# Nanobody variants against a putative pterin-4-alpha-carbinolamine dehydratase

The target was a putative pterin-4-alpha-carbinolamine dehydratase from Comamonadaceae, possibly a single domain of the full protein.

Target sequence: MSTPEVRALKPTEVIMALAQVPGWGLSGDGEQVAIEKSFDFEQHSHALLFVNSVGWLSEKLNHHPELVLTYKRCVVRWNTHDVRGLSRLDFEAATQTDALLPA

The modelled site ran from the target's helix at P11 to Q20, through the loop at P22 to W24, into the strand at G25 to S27. It also took in G28, V33, E36, K37 and D98. The binder was a 122-residue nanobody, whose binding loops are called CDR1, CDR2 and CDR3.

Starting nanobody: AVQLQASGGGFVQPGGSLRLSCAASGFTISDYHMGWFRQAPGKEREFVSYIRSDGGTTYYEDSVKGRFTISRDNSKNTVYLQMNSLRAEDTATYYCAALAATADPGLKYVYWGQGTQVTVSS

Numbering is sequential along each chain and follows no antibody scheme. All structures and outcomes were computed rather than measured, so every effect on binding is a prediction. Each round was compared with the baseline, the best design up to that point. The first baseline was the starting nanobody, which could not be placed reliably on the target.

## Round 1: Y59A

The CDR2 swap Y59A ranked worse than the baseline and was dropped. It cut a large aromatic side chain down to a methyl group. Lost packing surface is a possible cause, but neither design had a dependable pose to show it.

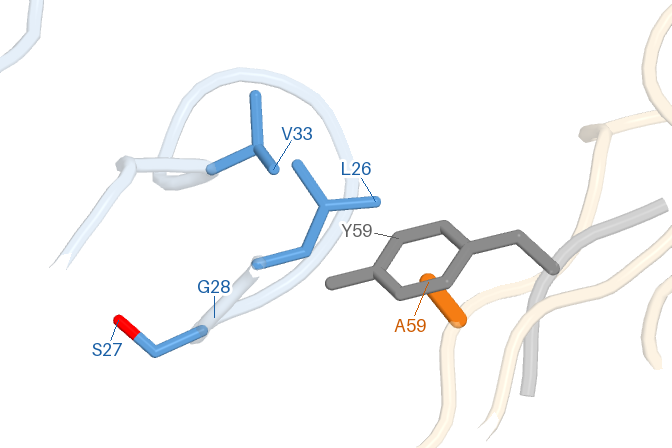
Y59A is shown with the old side chain in gray, the new one in orange and target L26, S27, G28 and V33 in blue. Here and below, any dashes link polar atoms that lie close in one sampled model; a bond that most other predictions lack is treated as absent in the text.

## Round 2: V110Y

V110Y, in CDR3, scored below the baseline, so valine stayed. A compact branched side chain became a bulky phenol. Placement was uncertain with either, leaving no contacts to explain the result.

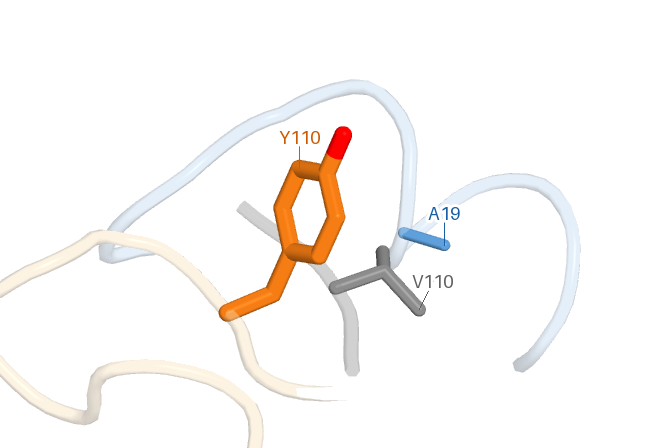
V110Y is drawn with target A19.

## Round 3: L99I

With L99I in CDR3, computed binding went down, and leucine was retained. Isoleucine is similarly hydrophobic but branches closer to the backbone. Shape may therefore have mattered, though no trustworthy pose supported that inference.

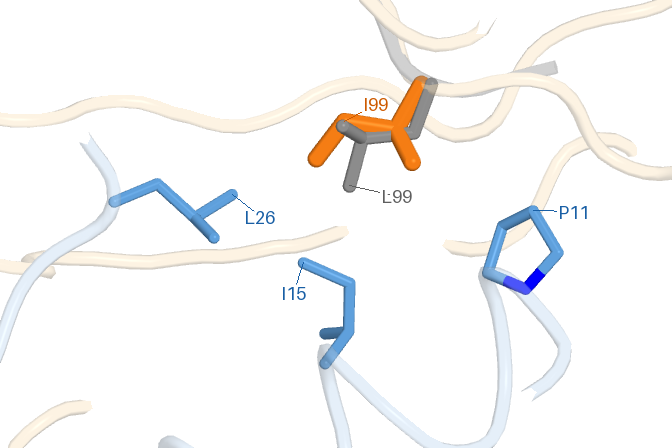
L99I appears with target P11, I15 and L26, the old binder laid onto the new pose.

## Round 4: Y59E

Y59E ranked lower and was set aside. The binding geometry remained unresolved. Taken with the alanine result, this suggested that neither a tiny nor a negatively charged side chain could stand in for the ring.

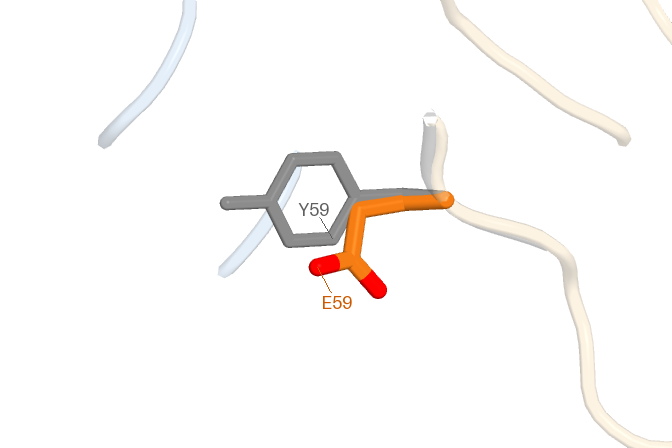
Y59E is shown with the old binder laid onto the new pose and no target residue close enough to draw.

## Round 5: H33M

The variant carrying H33M in CDR1 was expected to be a weaker binder and was not kept. Methionine lacks histidine's hydrogen-bonding ring nitrogens, but neither pose was certain enough to identify a lost partner.

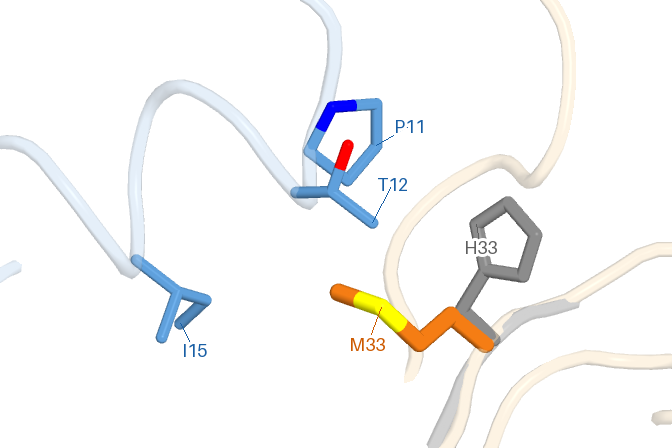
H33M is drawn with target P11, T12 and I15, the old binder overlaid on the new pose.

## Round 6: H33Y

H33Y scored below the baseline, so histidine remained. Tyrosine keeps a ring and can hydrogen-bond, but it is larger and holds its polar group farther out. Without a settled pose, a preference for histidine's geometry could only be inferred.

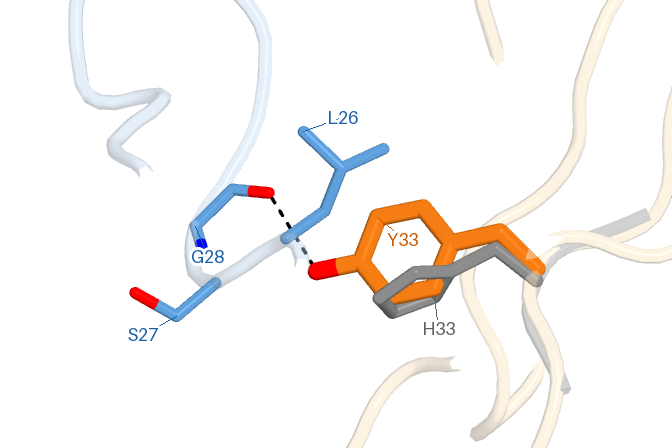
H33Y appears with target L26, S27 and G28, the old binder overlaid on the new pose.

## Round 7: T102S

The CDR3 swap T102S ranked worse, leaving the starting nanobody as the baseline. It kept the hydroxyl and removed a methyl group. Neither design docked convincingly, so the cause stayed unclear.

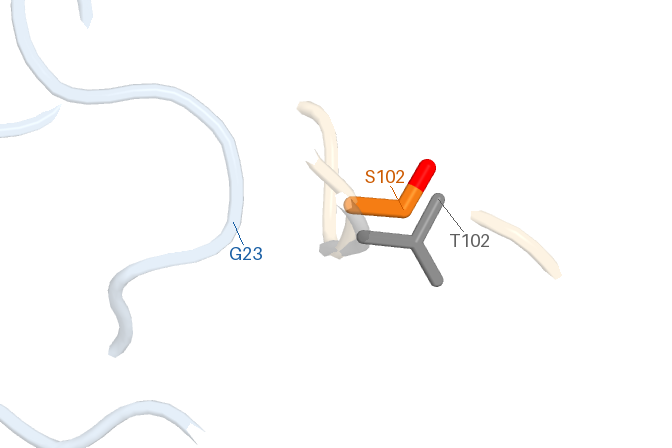
T102S is shown with target G23.

## Round 8: Y59M

Y59M ranked better and became the baseline. Where the starting design had no reliable placement, this one settled on the target, with M59 against target L26. A flexible, nonpolar side chain plausibly suited that leucine. This reading also fitted the earlier swaps, since alanine offers little reach and glutamate would bring a charge to a hydrophobic surface.

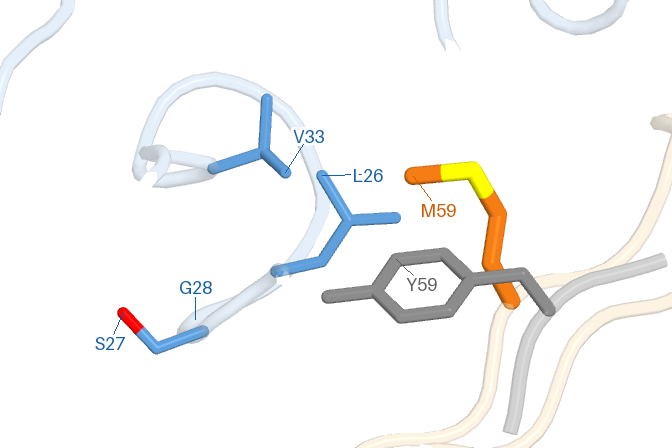
Y59M is drawn with target L26, S27, G28 and V33.

## Round 9: V110Q

V110Q ranked about level with the baseline and was not adopted. Valine had rested against A19 on the target helix, whereas glutamine only grazed it. That small hydrophobic contact apparently contributed little.

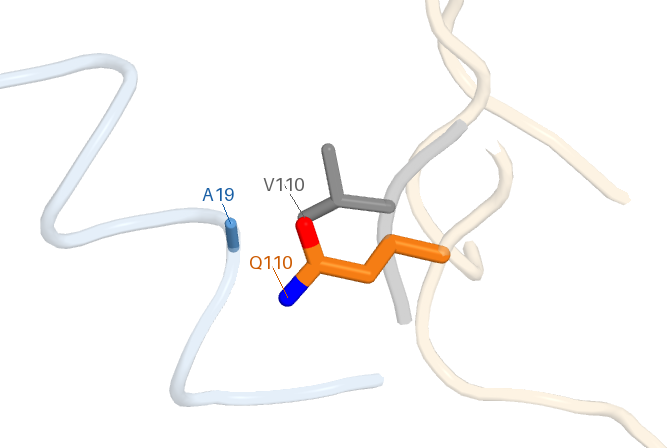
V110Q appears with target A19.

## Round 10: H33S+T102W

With H33S+T102W, computed binding went down sharply, and both swaps were discarded. In the baseline, H33 hydrogen-bonded to the backbone of target W24 and lay against G25, while T102 brushed target P22 and G23. The variant could no longer be placed with confidence. Serine may have been too short for the hydrogen bond, or tryptophan too bulky beside the loop, but the paired swaps did not separate these possibilities.

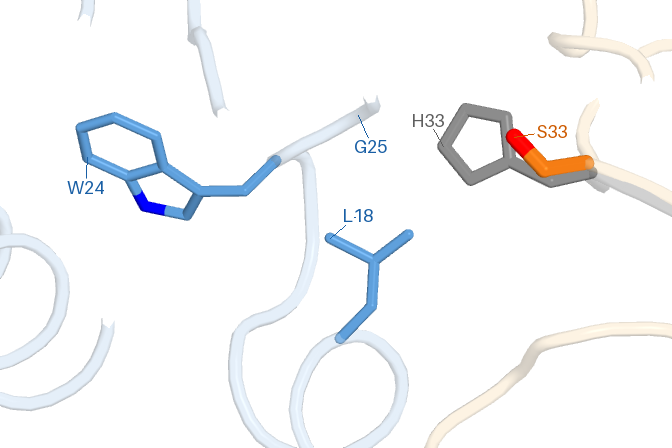
H33S is shown with target L18, W24 and G25.

## Round 11: A101T

A101T, in CDR3, ranked lower, so alanine stayed. A faint contact with target G23 became a hydrogen bond between the backbones. Elsewhere, binder Y109 shifted from target P22 to A19, binder Y50 lost its packing on target L18, and binder V110 lost its packing on target A19. The rearrangement seemed to cost more than the new bond returned.

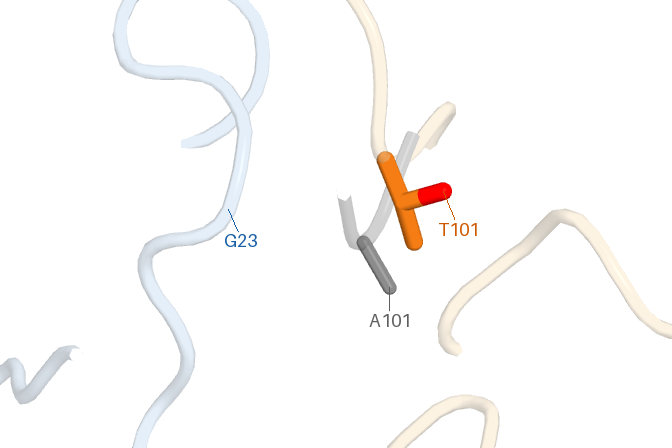
A101T is drawn with target G23.

## Round 12: A103D

The CDR3 swap A103D scored above the baseline and was carried forward alongside M59. Alanine had only skimmed target P22, G23 and K37. Aspartate packed against P22 and formed a salt bridge with K37. It also came near the like charge of target D98, but the favorable contacts apparently outweighed any repulsion.

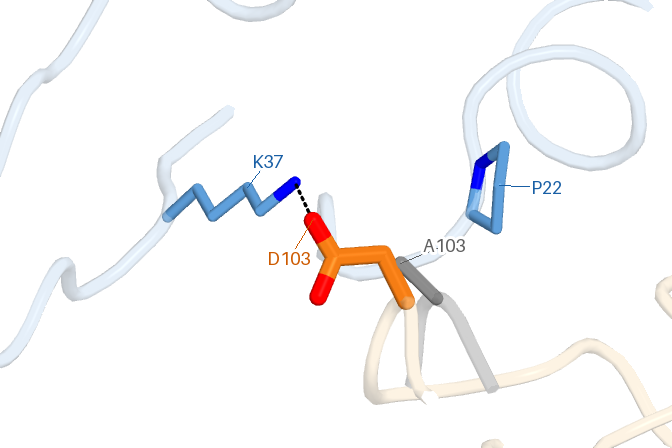
A103D appears with target P22 and K37.

## Round 13: V110Q

Repeated on the baseline containing D103, V110Q left computed binding essentially unchanged, and valine was kept. Packing on target A19 gave way to glancing contact with A19 and Q20, while binder A100 gained packing on target P22. Glutamine was thus tolerated in both backgrounds.

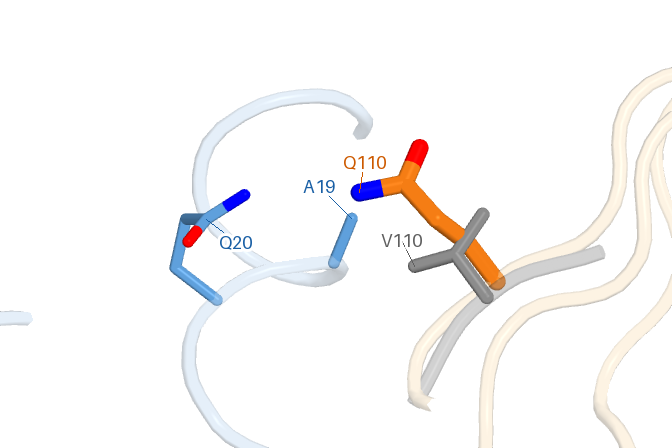
V110Q is shown with target A19 and Q20.

## Round 14: R52Y+T57S

The CDR2 pair R52Y+T57S ranked far worse and was dropped. Both original residues had hydrogen-bonded to the backbone of target L26. R52 also formed a salt bridge with target E36, and T57 sat against target L26 and S27. The variant had no dependable pose. Tyrosine cannot supply arginine's charge, and serine lacks threonine's methyl group for packing, so either swap or both could have been responsible.

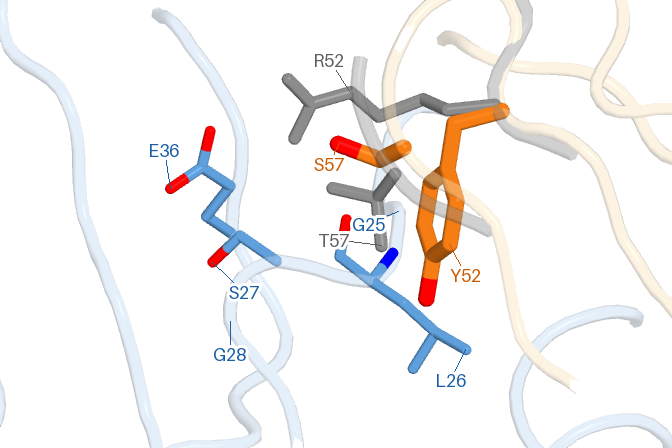
R52Y+T57S is laid onto the earlier design's pose, with target G25, L26, S27, G28 and E36.

## Round 15: Y50V

With Y50V in CDR2, the nanobody was expected to be a much weaker binder, and tyrosine was retained. Y50 had bridged the target's helix and strand, packing against I15, L18 and L26 and hydrogen-bonding to the L26 backbone. With valine, placement became uncertain. A short side chain with no hydroxyl probably could neither fill that hydrophobic patch nor replace the bond.

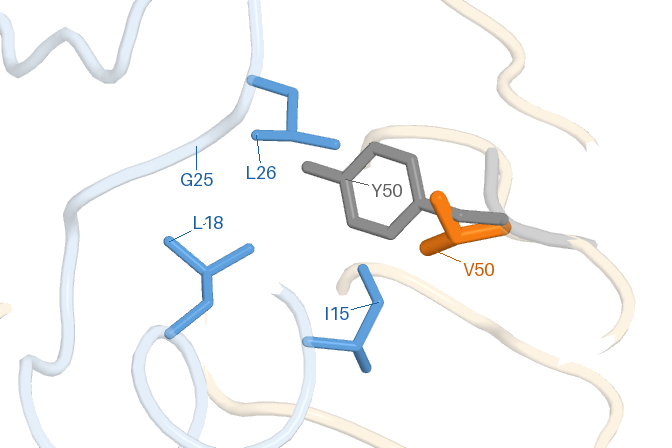
Y50V is laid onto the earlier design's pose, with target I15, L18, G25 and L26.

## Round 16: D103Y

D103Y scored far below the baseline, so aspartate stayed. Tyrosine made no persistent target contact, giving up the K37 salt bridge and the packing on P22. Binder W112 also lost its contact with target M16. Together with the alanine comparison, this suggested that the position favored a compact acidic side chain over added bulk.

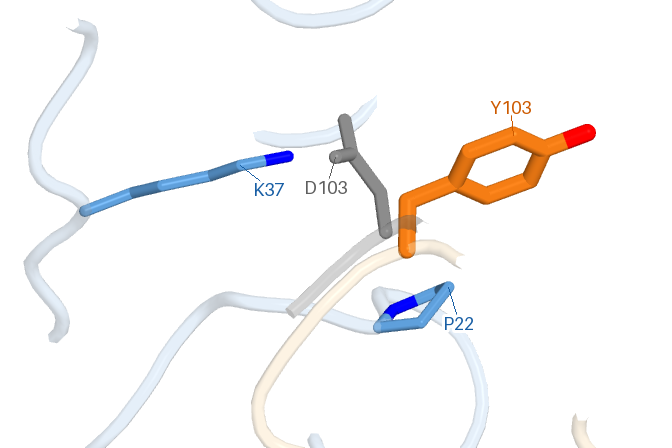
D103Y is drawn with target P22 and K37.

## Round 17: M59Y+Y109W

M59Y+Y109W ranked higher and became the baseline. M59 had packed on target L26, and the restored tyrosine reached both L26 and P11. In CDR3, Y109 had rested on target P22, and the larger tryptophan covered Q20 as well. Broader aromatic packing may explain the gain, but neither swap was tested alone on this baseline. Since tyrosine had ranked below methionine in round 8, its value may have depended on the other swaps, or W109 may have offset its cost.

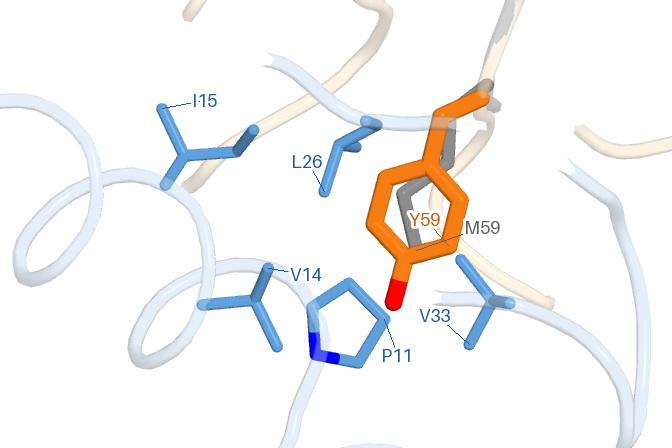
M59Y appears with target P11, V14, I15, L26 and V33.

## The resulting design

The round 17 variant was the best overall. It ranked far better than the start, and its predicted interface was moderately confident. With position 59 back to tyrosine, its net change was A103D+Y109W.

Final nanobody: AVQLQASGGGFVQPGGSLRLSCAASGFTISDYHMGWFRQAPGKEREFVSYIRSDGGTTYYEDSVKGRFTISRDNSKNTVYLQMNSLRAEDTATYYCAALAATDDPGLKWVYWGQGTQVTVSS

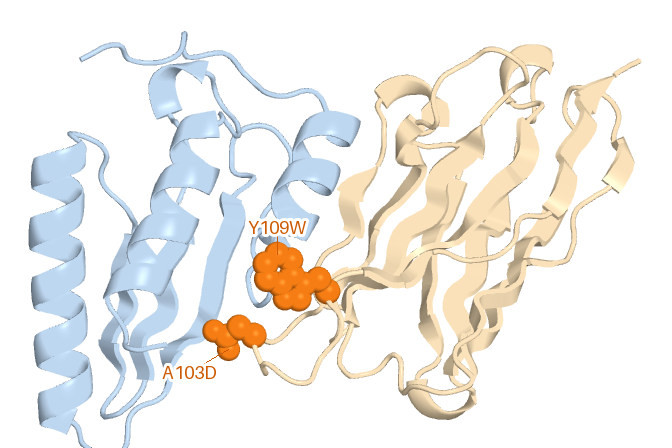
The whole final complex shows the target in pale blue, the binder in pale orange and the side chains that differ from the start as orange spheres.

## What the target wants from a binder

Along the target strand, the predictions favored side chains that hydrogen-bond to the backbone. Binder Y50, R52 and T57 converged on target L26, with Y50 also covering the hydrophobic patch and R52 pairing with target E36. Binder H33 reached the neighboring target W24. Position 59 favored a sizeable, largely nonpolar residue, either methionine or, alongside D103 and W109, tyrosine.

Around target P22, the favored design combined a short acid at 103, paired with target K37, with a broad aromatic at 109 and a backbone hydrogen bond from A100 to target G23. The helix was met by hydrophobic residues: L99 lay on target L18 and A19, and V110 on A19. Framework F37 and F47, which were never varied, covered target I15.

The predictions disfavored valine at 50, alanine or glutamate at 59, methionine or tyrosine at 33, tyrosine at 103 or 110, and the pairs H33S+T102W and R52Y+T57S. Glutamine was tolerated at 110, but even the modest CDR3 swaps L99I, A101T and T102S lowered computed binding. Rounds 1 to 7 lacked reliable poses, so their lessons are the least certain.